The target is an ATP-binding protein from Corynebacterium durum: MIGENPIIVVDLKEKSMDIRIGFVDSGRELAITGVERVSGVSVSQQSEAVALIDGAMENDAAVVEFTDNKGRRYLVRSKQIAFVEVDNDTPRTVGFAG

The starting antibody Fv, numbered sequentially along each chain, is: VH: EVQLVESGGGLVQPGGSLRLSCAASEFPIKFRRLSWVRQAPGKGLEWVSVIEFLDDTDYADSVKGRFTISRDNSKNTLYLQMNSLRAEDTGVYYCARNKGRRFGYWGQGTLVTVSS VL: DIQMTQSPSSLSASVGDRVTITCQASQDIGDYLNWYQQKPGKAPKLLIFDATRLQTGVPSRFSASGSGTDFTFTISSLQPEDIATYYCHQGYSLPTTFGQGTRLEIK

Predicted complex (target, then binder):
């Protein structure tokens, strides 16, 4: 029996990026799952997304655009953003009772 | 602390070339709006060039076609390639990190002298 | 291009004096007007942005007002360390431009 070649599995979690946005003067939040692009730039790492969003807000970009893995585009006015949370881990359902 | 350190200035003859460097520390330059601003001896401030946070570039008319702004993110360094230098390019060149529509952080400058 | 004209070009005042510098833009720039201080041999330092907002760490004796085309910068009580050249700067459009500067000296 020939030795099994290791199967290299690309973890889709490493390319799945969830972003939560809080707004100025509001308790509203926007949650976007599976973000692939920010303002037209492909982002695969948390640090890239964070740096890009921070740069856009520092430089008074009018809009920050998020594109998810289904092709939906979310246009958010940068001046209305109070905070952004970037989560590179997909929540597991290990704790559900189901 | 945020620091910007310019280097590469010196004496050069008209028509010559020079590359300025601006080493950044305490922040990554990727996705930052960064500018060059110059000051002729005894004169005021003149904006020279900007690289936008998504790498679009723009230039003062007086330097368009002769100067090129660029950055190397792996070295955390901004550059200004200056070609076809003229006497009126003489001055102190400052590297600046923009905060939107203002210059929030400045380096200490590097002197460029263009003289026969 | 938007021209920025400062007045006066130079000014001499005593410690404790109120100092006023004006800046006029050649067109309406809203509140996209900044003020910088440059001490001899040093880089400029941002003092005021968006016409009226004081940069963090800048003493409260510095203030500014205006919008549109006419802007004013004030030092309420001049201190010896305020000897510098002051520049206004429009951030409304590229090419972003500076006034010619006001050299402030102490008598």
């Amino acid at each position: 029996m020939i030795g099994e070649n290791p199967i290299i599995v690309v973890d889709l979690k490493e390319k799945s990026m969830d972003i939560r946005i809080g707004f100025v003067d509001s308790g509203r939040e926007l949650a976007i799952t599976g973000v692939e692009r920010v303002s037209g730039v492909s982002v695969s790492q948390q640090s890239e997304a964070v740096a890009l969003i921070d740069g856009a807000m520092e430089n008074d970009a009018a809009v920050v655009e998020f594109t998810d893995n289904k092709g939906r585009r979310y246009l958010v006015r940068s001046k209305q953003i109070a905070f952004v949370e970037v989560d590179n881990d997909t929540p597991r359902t290990v704790g559900f009772a189901g | 602390e945020v620091q910007l350190v310019e280097s590469g200035g010196g004496l050069v003859q008209p028509g010559g070339s020079l590359r300025l460097s601006c080493a950044a520390s305490e922040f990554p330059i990727k996705f930052r709006r960064l500018s060059w601003v110059r000051q002729a001896p005894g004169k005021g401030l003149e904006w020279v060039s900007v690289i936008e946070f998504l790498d679009d570039t723009d230039y003062a008319d007086s330097v368009k076609g002769r100067f090129t702004i660029s950055r190397d993110n792996s070295k955390n360094t901004l550059y200004l390639q200056m070609n076809s230098l003229r006497a009126e390019d003489t001055g102190v060149y400052y590297c600046a990190r923009n905060k939107g529509r203002r210059f929030g952080y400045w380096g200490q400058g590097t002197l460029v002298t263009v003289s026969s | 291009d938007i021209q920025m004209t400062q007045s006066p070009s130079s000014l001499s005042a005593s410690v404790g004096d109120r100092v006023t510098i004006t800046c006029q833009a050649s067109q309406d720039i809203g509140d996209y007007l900044n003020w910088y201080q440059q001490k001899p041999g040093k880089a400029p330092k941002l003092l005021i942005f968006d016409a009226t907002r004081l940069q963090t760490g800048v003493p409260s004796r510095f203030s500014a007002s205006g919008s549109g085309t006419d802007f004013t910068f004030t030092i309420s009580s001049l201190q010896p360390e305020d000897i510098a050249t002051y520049y206004c700067h429009q951030g409304y459009s590229l090419p972003t431009t500076f006034g010619q500067g006001t050299r402030l000296e102490i008598k």

Every structure and binding effect described here is inferred by computation, not observed in an experiment.

Problem: Suppose VH F53S/N98Y is introduced. What happens to predicted binding? VH Phe53, in CDR-H2, rests against target Leu52, Gly55, Ala56 and Ala61, while VH Asn98, in CDR-H3, grazes target Glu58 and Asn59.

Solution: It probably weakens, and no reliable pose emerges. Serine may be too small to cover this nonpolar patch, though the bulky tyrosine could also contribute.

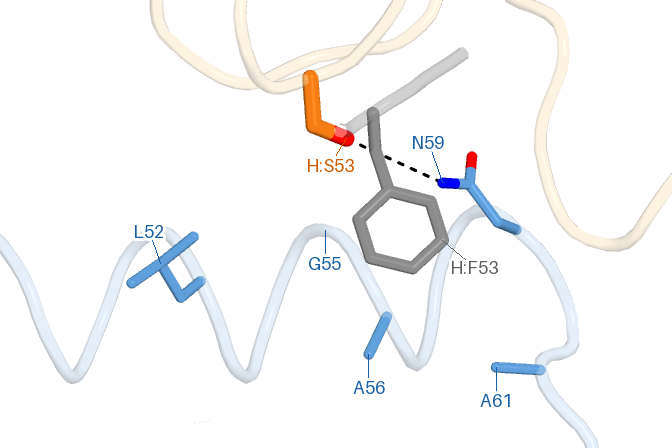
VH F53S near target Leu52, Gly55, Ala56, Asn59 and Ala61, with the old side chain gray, the new one orange and target residues blue. In every panel, a dashed line is a polar contact in that particular model; the text counts only contacts that most of the models share.

Problem: Does VH F53Y/K99R weaken the modelled interaction? VH Phe53 covers that same patch, and VH Lys99, in CDR-H3, only brushes target Glu58.

Solution: No, it is essentially unaffected. VH Tyr53 keeps target Gly55, Ala56 and Ala61 but loses Leu52, and VH Arg99 forms a salt bridge with target Glu58. The added charge pair brings no evident net gain.

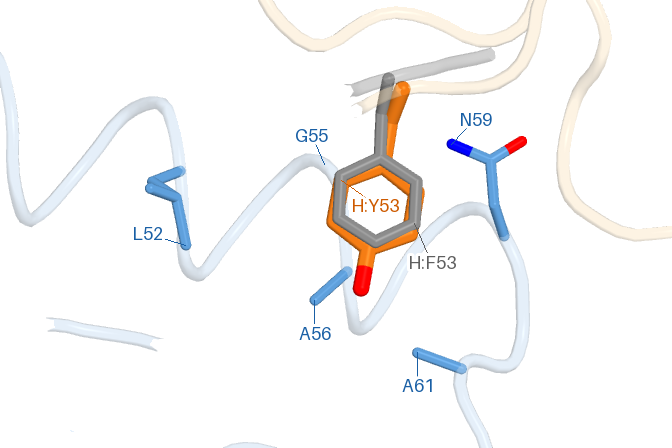
VH F53Y beside target Leu52, Gly55, Ala56, Asn59 and Ala61.

Problem: Does VH R33L/R101S leave predicted binding unchanged? VH Arg33, in CDR-H1, leans on target Asn59, and VH Arg101, in CDR-H3, skims target Asp60.

Solution: No, it goes down, and the complex becomes uncertain. Leucine may be a poor neighbor for the polar asparagine, but the two mutations cannot be separated.

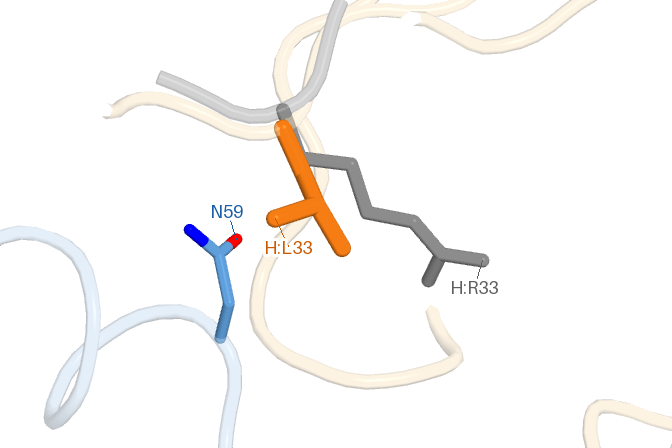
VH R33L beside target Asn59.

Problem: Rate VH F31L/G100Y as positive, negative or null for predicted affinity. VH Phe31, in CDR-H1, lies against target Ala51 and Leu52. VH Gly100, in CDR-H3, makes a backbone-to-backbone hydrogen bond with target Glu58.

Solution: Negative, most likely, with no dependable pose. Leucine lacks the ring's broad face, and a side chain at VH 100 may crowd the close backbone approach.

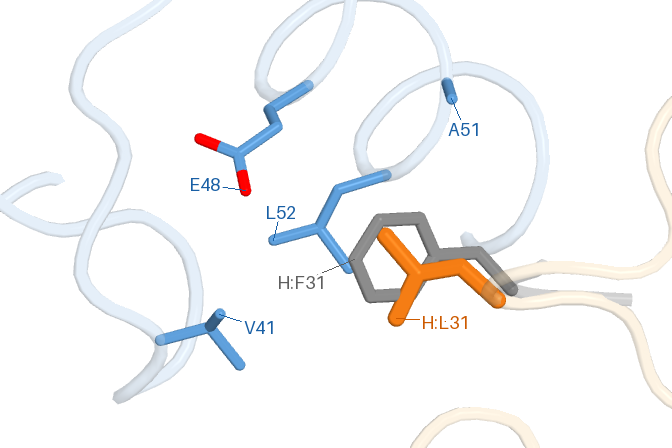
VH F31L, laid onto the incumbent's pose, with target Val41, Glu48, Ala51 and Leu52.

Problem: Suppose the binder takes VH F31Y/R97L. How does predicted binding respond? VH Phe31 contacts target Ala51 and Leu52, and VH Arg97, in CDR-H3, forms a salt bridge with target Glu58.

Solution: It probably weakens, and the binder's placement is unclear. Tyrosine preserves the ring, whereas leucine cannot pair with a carboxylate, so the lost salt bridge is the likelier cause.

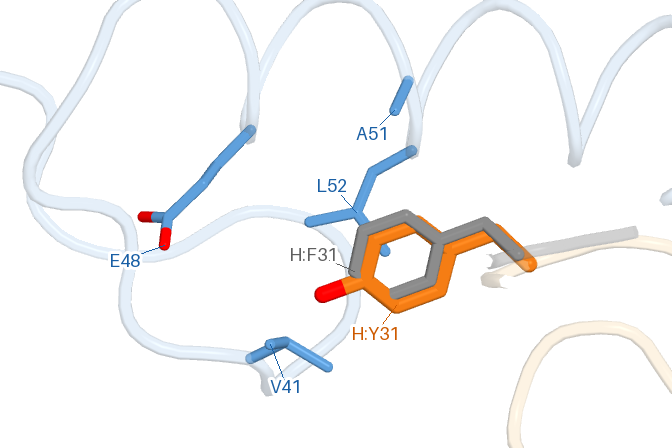
VH F31Y among target Val41, Glu48, Ala51 and Leu52.

Problem: Does VH F31Y/F53H weaken the modelled interaction? The two phenylalanines flank target Leu52 and together cover much of the helix face around it.

Solution: Yes, and no convincing complex remains. Histidine is smaller and more polar than phenylalanine and may suit the nonpolar patch poorly, although neither mutation is tested alone.

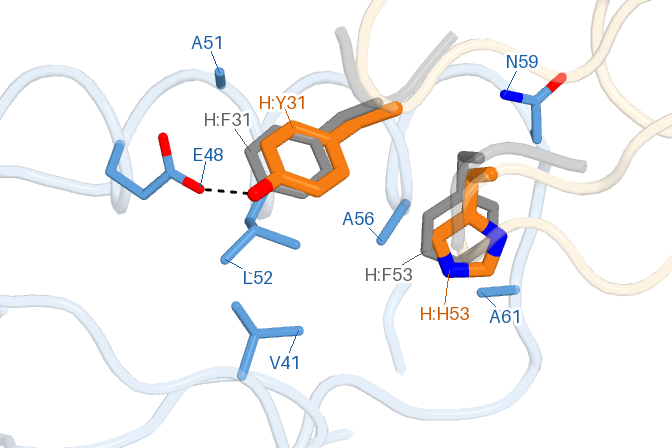
VH F31Y/F53H with target Val41, Glu48, Ala51, Leu52, Ala56, Asn59 and Ala61.

Problem: Does VH F31H/L54I leave predicted binding unchanged? VH Phe31 sits on target Ala51 and Leu52, while VH Leu54, in CDR-H2, lightly touches target Ser39, Val41 and Leu52.

Solution: No, it falls, without a trustworthy pose. Histidine probably covers the helix less well, and isoleucine's branching near the backbone could also disturb its loop.

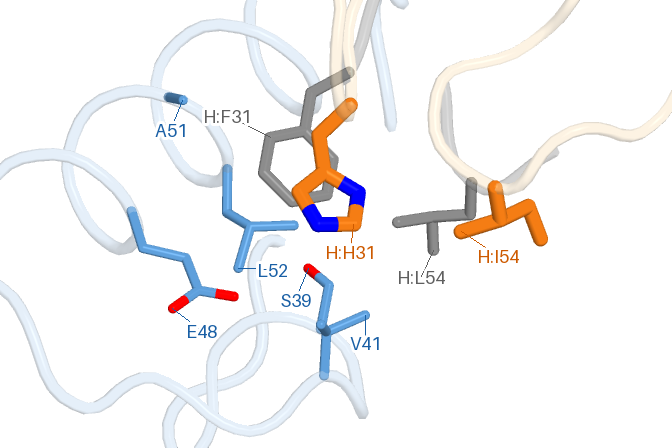
VH F31H/L54I near target Ser39, Val41, Glu48, Ala51 and Leu52.

Problem: Is VH F53H/G100K positive, negative or null for predicted affinity? VH Phe53 covers the patch around target Gly55, and VH Gly100 bonds to the backbone of target Glu58.

Solution: Negative, most likely, and the pose is unresolved. Lysine might seem suited to an acidic surface, but glycine's compactness may matter more here. The histidine is again a possible cause too.

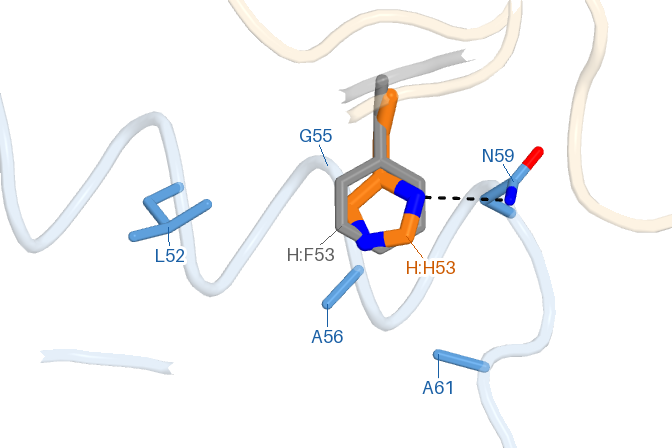
VH F53H facing target Leu52, Gly55, Ala56, Asn59 and Ala61.

Problem: Suppose VH R33F/N98Q is introduced. What becomes of predicted binding? VH Arg33 rests on target Asn59, and VH Asn98 grazes target Glu58 and Asn59.

Solution: It probably weakens, with no settled placement. A rigid ring and a lengthened amide may crowd the space around target Asn59.

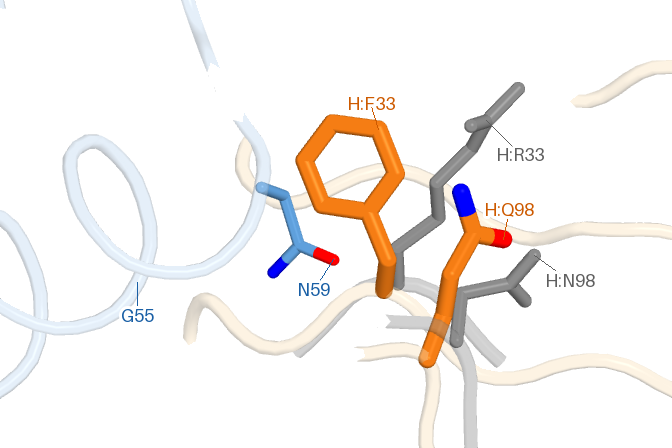
VH R33F/N98Q near target Gly55 and Asn59.

Problem: Does VH R33G/R101V weaken the modelled interaction? The two arginines lie against target Asn59 and at the edge of target Asp60, respectively.

Solution: No, it is about the same. VH Gly33 and Val101 make only glancing contact, while VH Phe31 gains target Val41 and VH Phe53 gains target Asn59. Neither arginine seems essential, perhaps because the rings compensate.

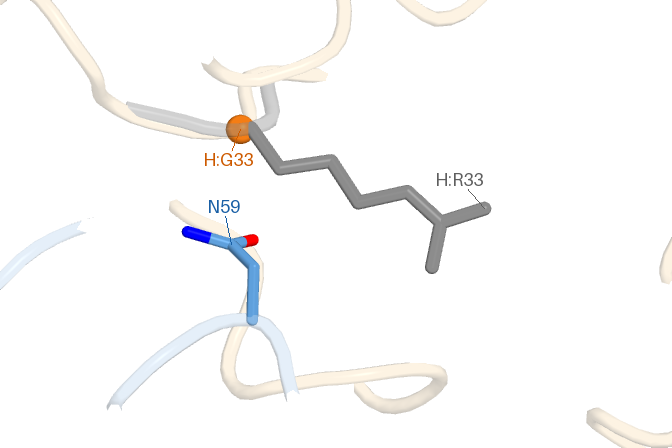
VH R33G beside target Asn59.

Problem: Does VH F53Y/VL D31G leave predicted binding unchanged? VH Phe53 covers target Leu52, Gly55, Ala56 and Ala61. VL Asp31, in CDR-L1, has no lasting target contact.

Solution: No, it goes up, and this variant becomes the incumbent. VH Tyr53 lies on target Gly55, Ala56 and Ala61, and VL Gly31 makes no steady contact. These contacts do not explain the gain. Removing a negative charge might help against an acidic surface, but that is speculation.

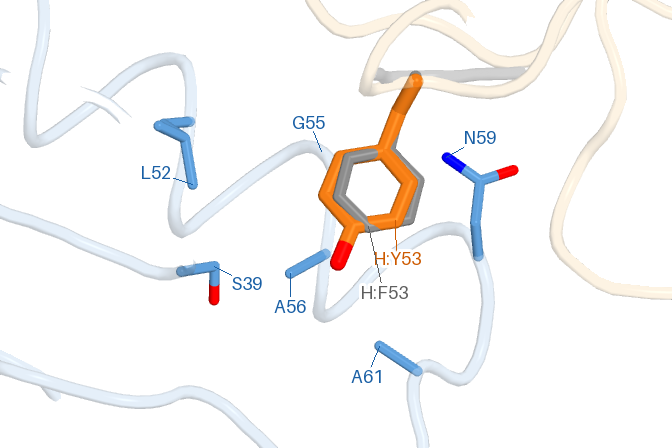
VH F53Y with target Ser39, Leu52, Gly55, Ala56, Asn59 and Ala61.

Problem: Rate VH R33T/L54R as positive, negative or null for predicted affinity. In the new incumbent, VH Arg33 leans on target Asn59, and VH Leu54 brushes target Ser39 and Val41.

Solution: Negative, most likely. Yet VH Thr33 hydrogen-bonds to target Asn59, VH Arg54 bonds to the backbone of target Ser39 and presses on Val41, and VH Tyr53 gains target Leu52 and Asn59. The contacts do not account for the decline, though partly burying an unpaired arginine could be costly.

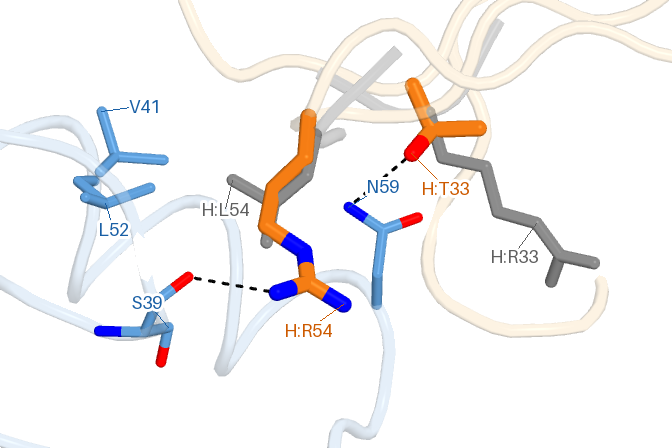
VH R33T/L54R with target Ser39, Val41, Leu52 and Asn59.

Problem: Suppose VH R33T/VL Y92D is introduced. What happens to predicted binding? VH Arg33 rests on target Asn59, and VL Tyr92, in CDR-L3, makes no steady contact.

Solution: It likely improves greatly, and both mutations join the incumbent. VH Thr33 hydrogen-bonds to target Asn59, VH Lys99 settles against target Glu58, and VL Asp92 has no lasting contact. A short hydroxyl side chain plausibly suits the asparagine. However, the same bond appears in the previous trial, so either Arg54 masks its benefit there or Asp92 helps indirectly here.

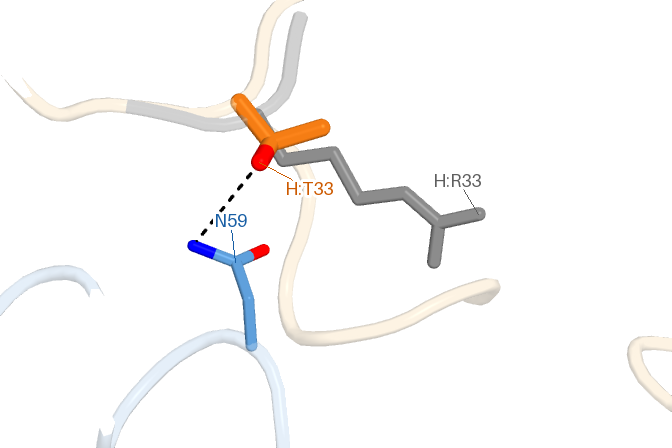
VH R33T beside target Asn59.

Problem: Does VH F31Y/D58Y weaken the modelled interaction? VH Phe31 now contacts target Val41, Glu48, Ala51 and Leu52. VH Asp58, in CDR-H2, has no steady partner on the target.

Solution: No, it tightens, giving a new incumbent. VH Tyr31 gives up target Val41 but keeps the rest and hydrogen-bonds to Glu48, while VH Tyr58 makes no stable contact. VH Thr33 and Tyr53 gain packing on target Asn59 and Ala61, respectively, and VH Gly100 loses a backbone bond to target Asn59. The new hydroxyl may help, which would suggest that F31Y's earlier losses come from its partner mutations, but D58Y may share the credit.

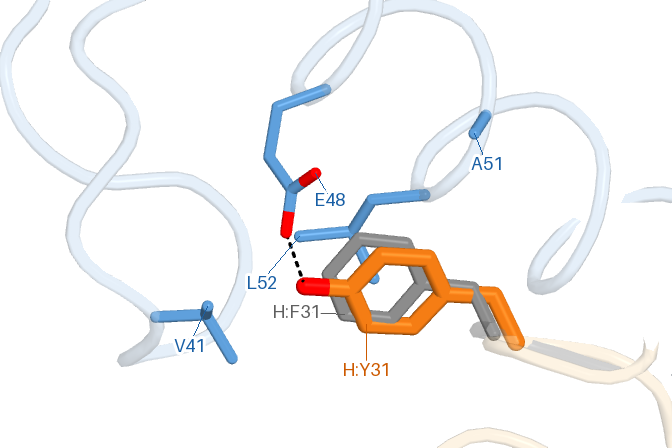
VH F31Y among target Val41, Glu48, Ala51 and Leu52.

Problem: Does VH Y53K/K99D leave predicted binding unchanged? VH Tyr53 spans target Leu52, Gly55, Ala56, Asn59 and Ala61, and VH Lys99 now just grazes target Glu58.

Solution: No, it drops sharply, leaving no credible pose. Lysine puts a charge on a largely nonpolar patch, and aspartate may repel target Glu58.

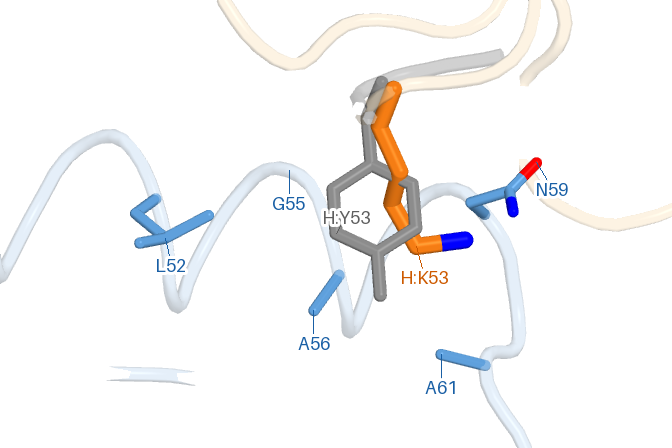
VH Y53K, laid onto the incumbent's pose, with target Leu52, Gly55, Ala56, Asn59 and Ala61.

Problem: Is VH Y31L/L54I positive, negative or null for predicted affinity? VH Tyr31 bonds to target Glu48 and covers Ala51 and Leu52, while VH Leu54 skims target Ser39, Val41 and Leu52.

Solution: Strongly negative, most likely, with the placement in doubt. Leucine offers neither ring nor hydroxyl, which may explain the loss, though the isoleucine could add to it.

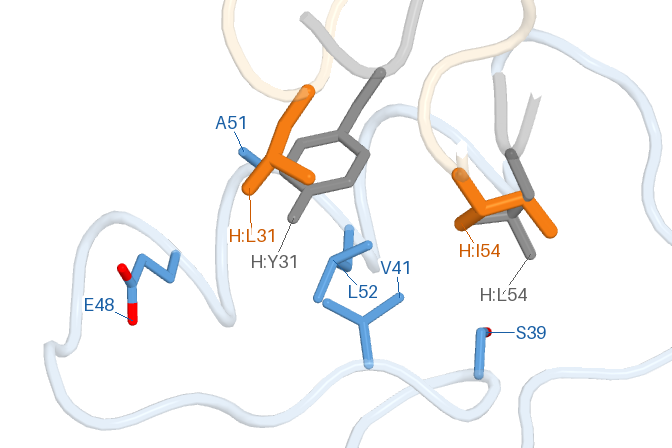
VH Y31L/L54I near target Ser39, Val41, Glu48, Ala51 and Leu52.

Problem: Suppose the binder takes VH Y31N/G100V. How does predicted binding respond? VH Tyr31 engages target Glu48, Ala51 and Leu52, and VH Gly100 bonds to the backbone of target Glu58.

Solution: It probably weakens severely, and no firm pose is found. Asparagine can hydrogen-bond but lacks tyrosine's reach and surface, and valine may obstruct the backbone contact.

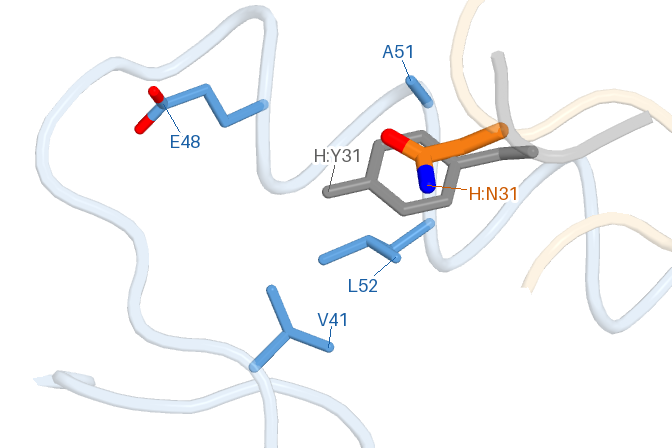
VH Y31N among target Val41, Glu48, Ala51 and Leu52.

Problem: Does VH E52G/Y53F weaken the modelled interaction? VH Glu52, in CDR-H2, lightly touches target Asn59, and VH Tyr53 spans target Leu52, Gly55, Ala56, Asn59 and Ala61.

Solution: Yes, by a wide margin. VH Gly52 has no steady contact, and both VH Phe53 and Thr33 lack the incumbent's packing on target Asn59. Since phenylalanine serves in earlier designs, glycine may be loosening the loop, although the missing hydroxyl could also matter.

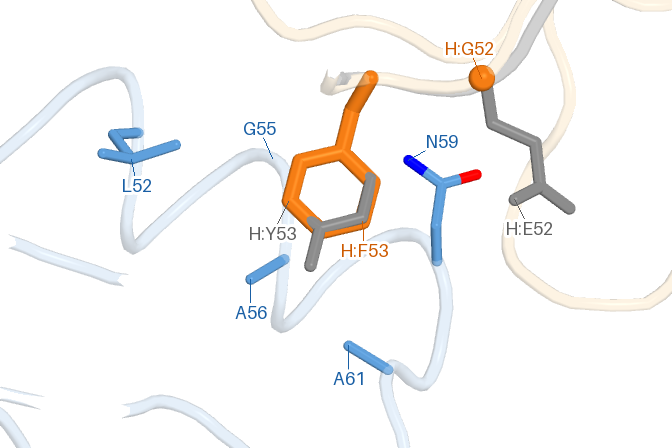
VH E52G/Y53F with target Leu52, Gly55, Ala56, Asn59 and Ala61.

The best design overall carries VH F31Y/R33T/F53Y/D58Y and VL D31G/Y92D. It has a confidently modelled interface and is predicted to bind far better than the start: VH: EVQLVESGGGLVQPGGSLRLSCAASEFPIKYRTLSWVRQAPGKGLEWVSVIEYLDDTYYADSVKGRFTISRDNSKNTLYLQMNSLRAEDTGVYYCARNKGRRFGYWGQGTLVTVSS VL: DIQMTQSPSSLSASVGDRVTITCQASQDIGGYLNWYQQKPGKAPKLLIFDATRLQTGVPSRFSASGSGTDFTFTISSLQPEDIATYYCHQGDSLPTTFGQGTRLEIK

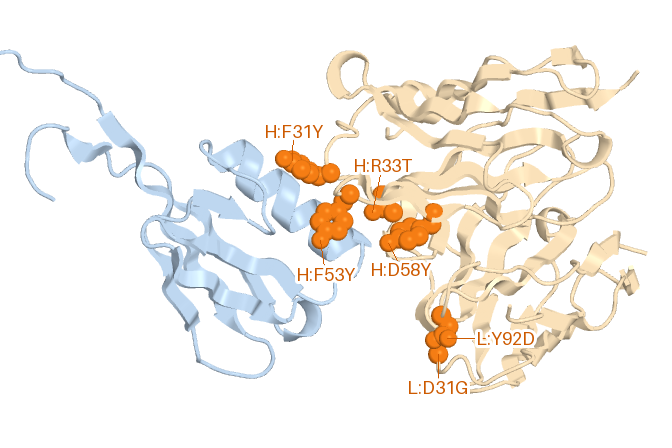
The whole final complex, with the target pale blue, the binder pale orange and side chains that differ from the start as orange spheres.

Against this target, the predictions favor a VH surface fitted to the helical stretch from Glu48 to Asn59. Large aromatic rings suit VH 31 and 53, ideally tyrosines: the first covers target Ala51 and Leu52 and bonds to Glu48, and the second lies across target Leu52, Gly55, Ala56, Asn59 and Ala61. Threonine at VH 33 offers a compact hydrogen-bond partner for target Asn59. Positive side chains meet the target's acids, with VH Lys30 pairing with Glu48, VH Arg32 with Asp54 and Glu58, and VH Arg97 with Glu58. Glycine at VH 100 allows a backbone bond to target Glu58.

The predictions disfavor variants that put histidine or a nonaromatic residue at VH 31 or 53, a bulky hydrophobe at VH 33, or a side chain at VH 100. Variants that remove VH Arg97, alter VH Glu52, Leu54 or Asn98, or put an acid at VH 99 also fare worse. Because every trial pairs two mutations, each preference is an inference, and the part played by VH Tyr58, VL Gly31 and VL Asp92, none in steady contact with the target, remains unexplained.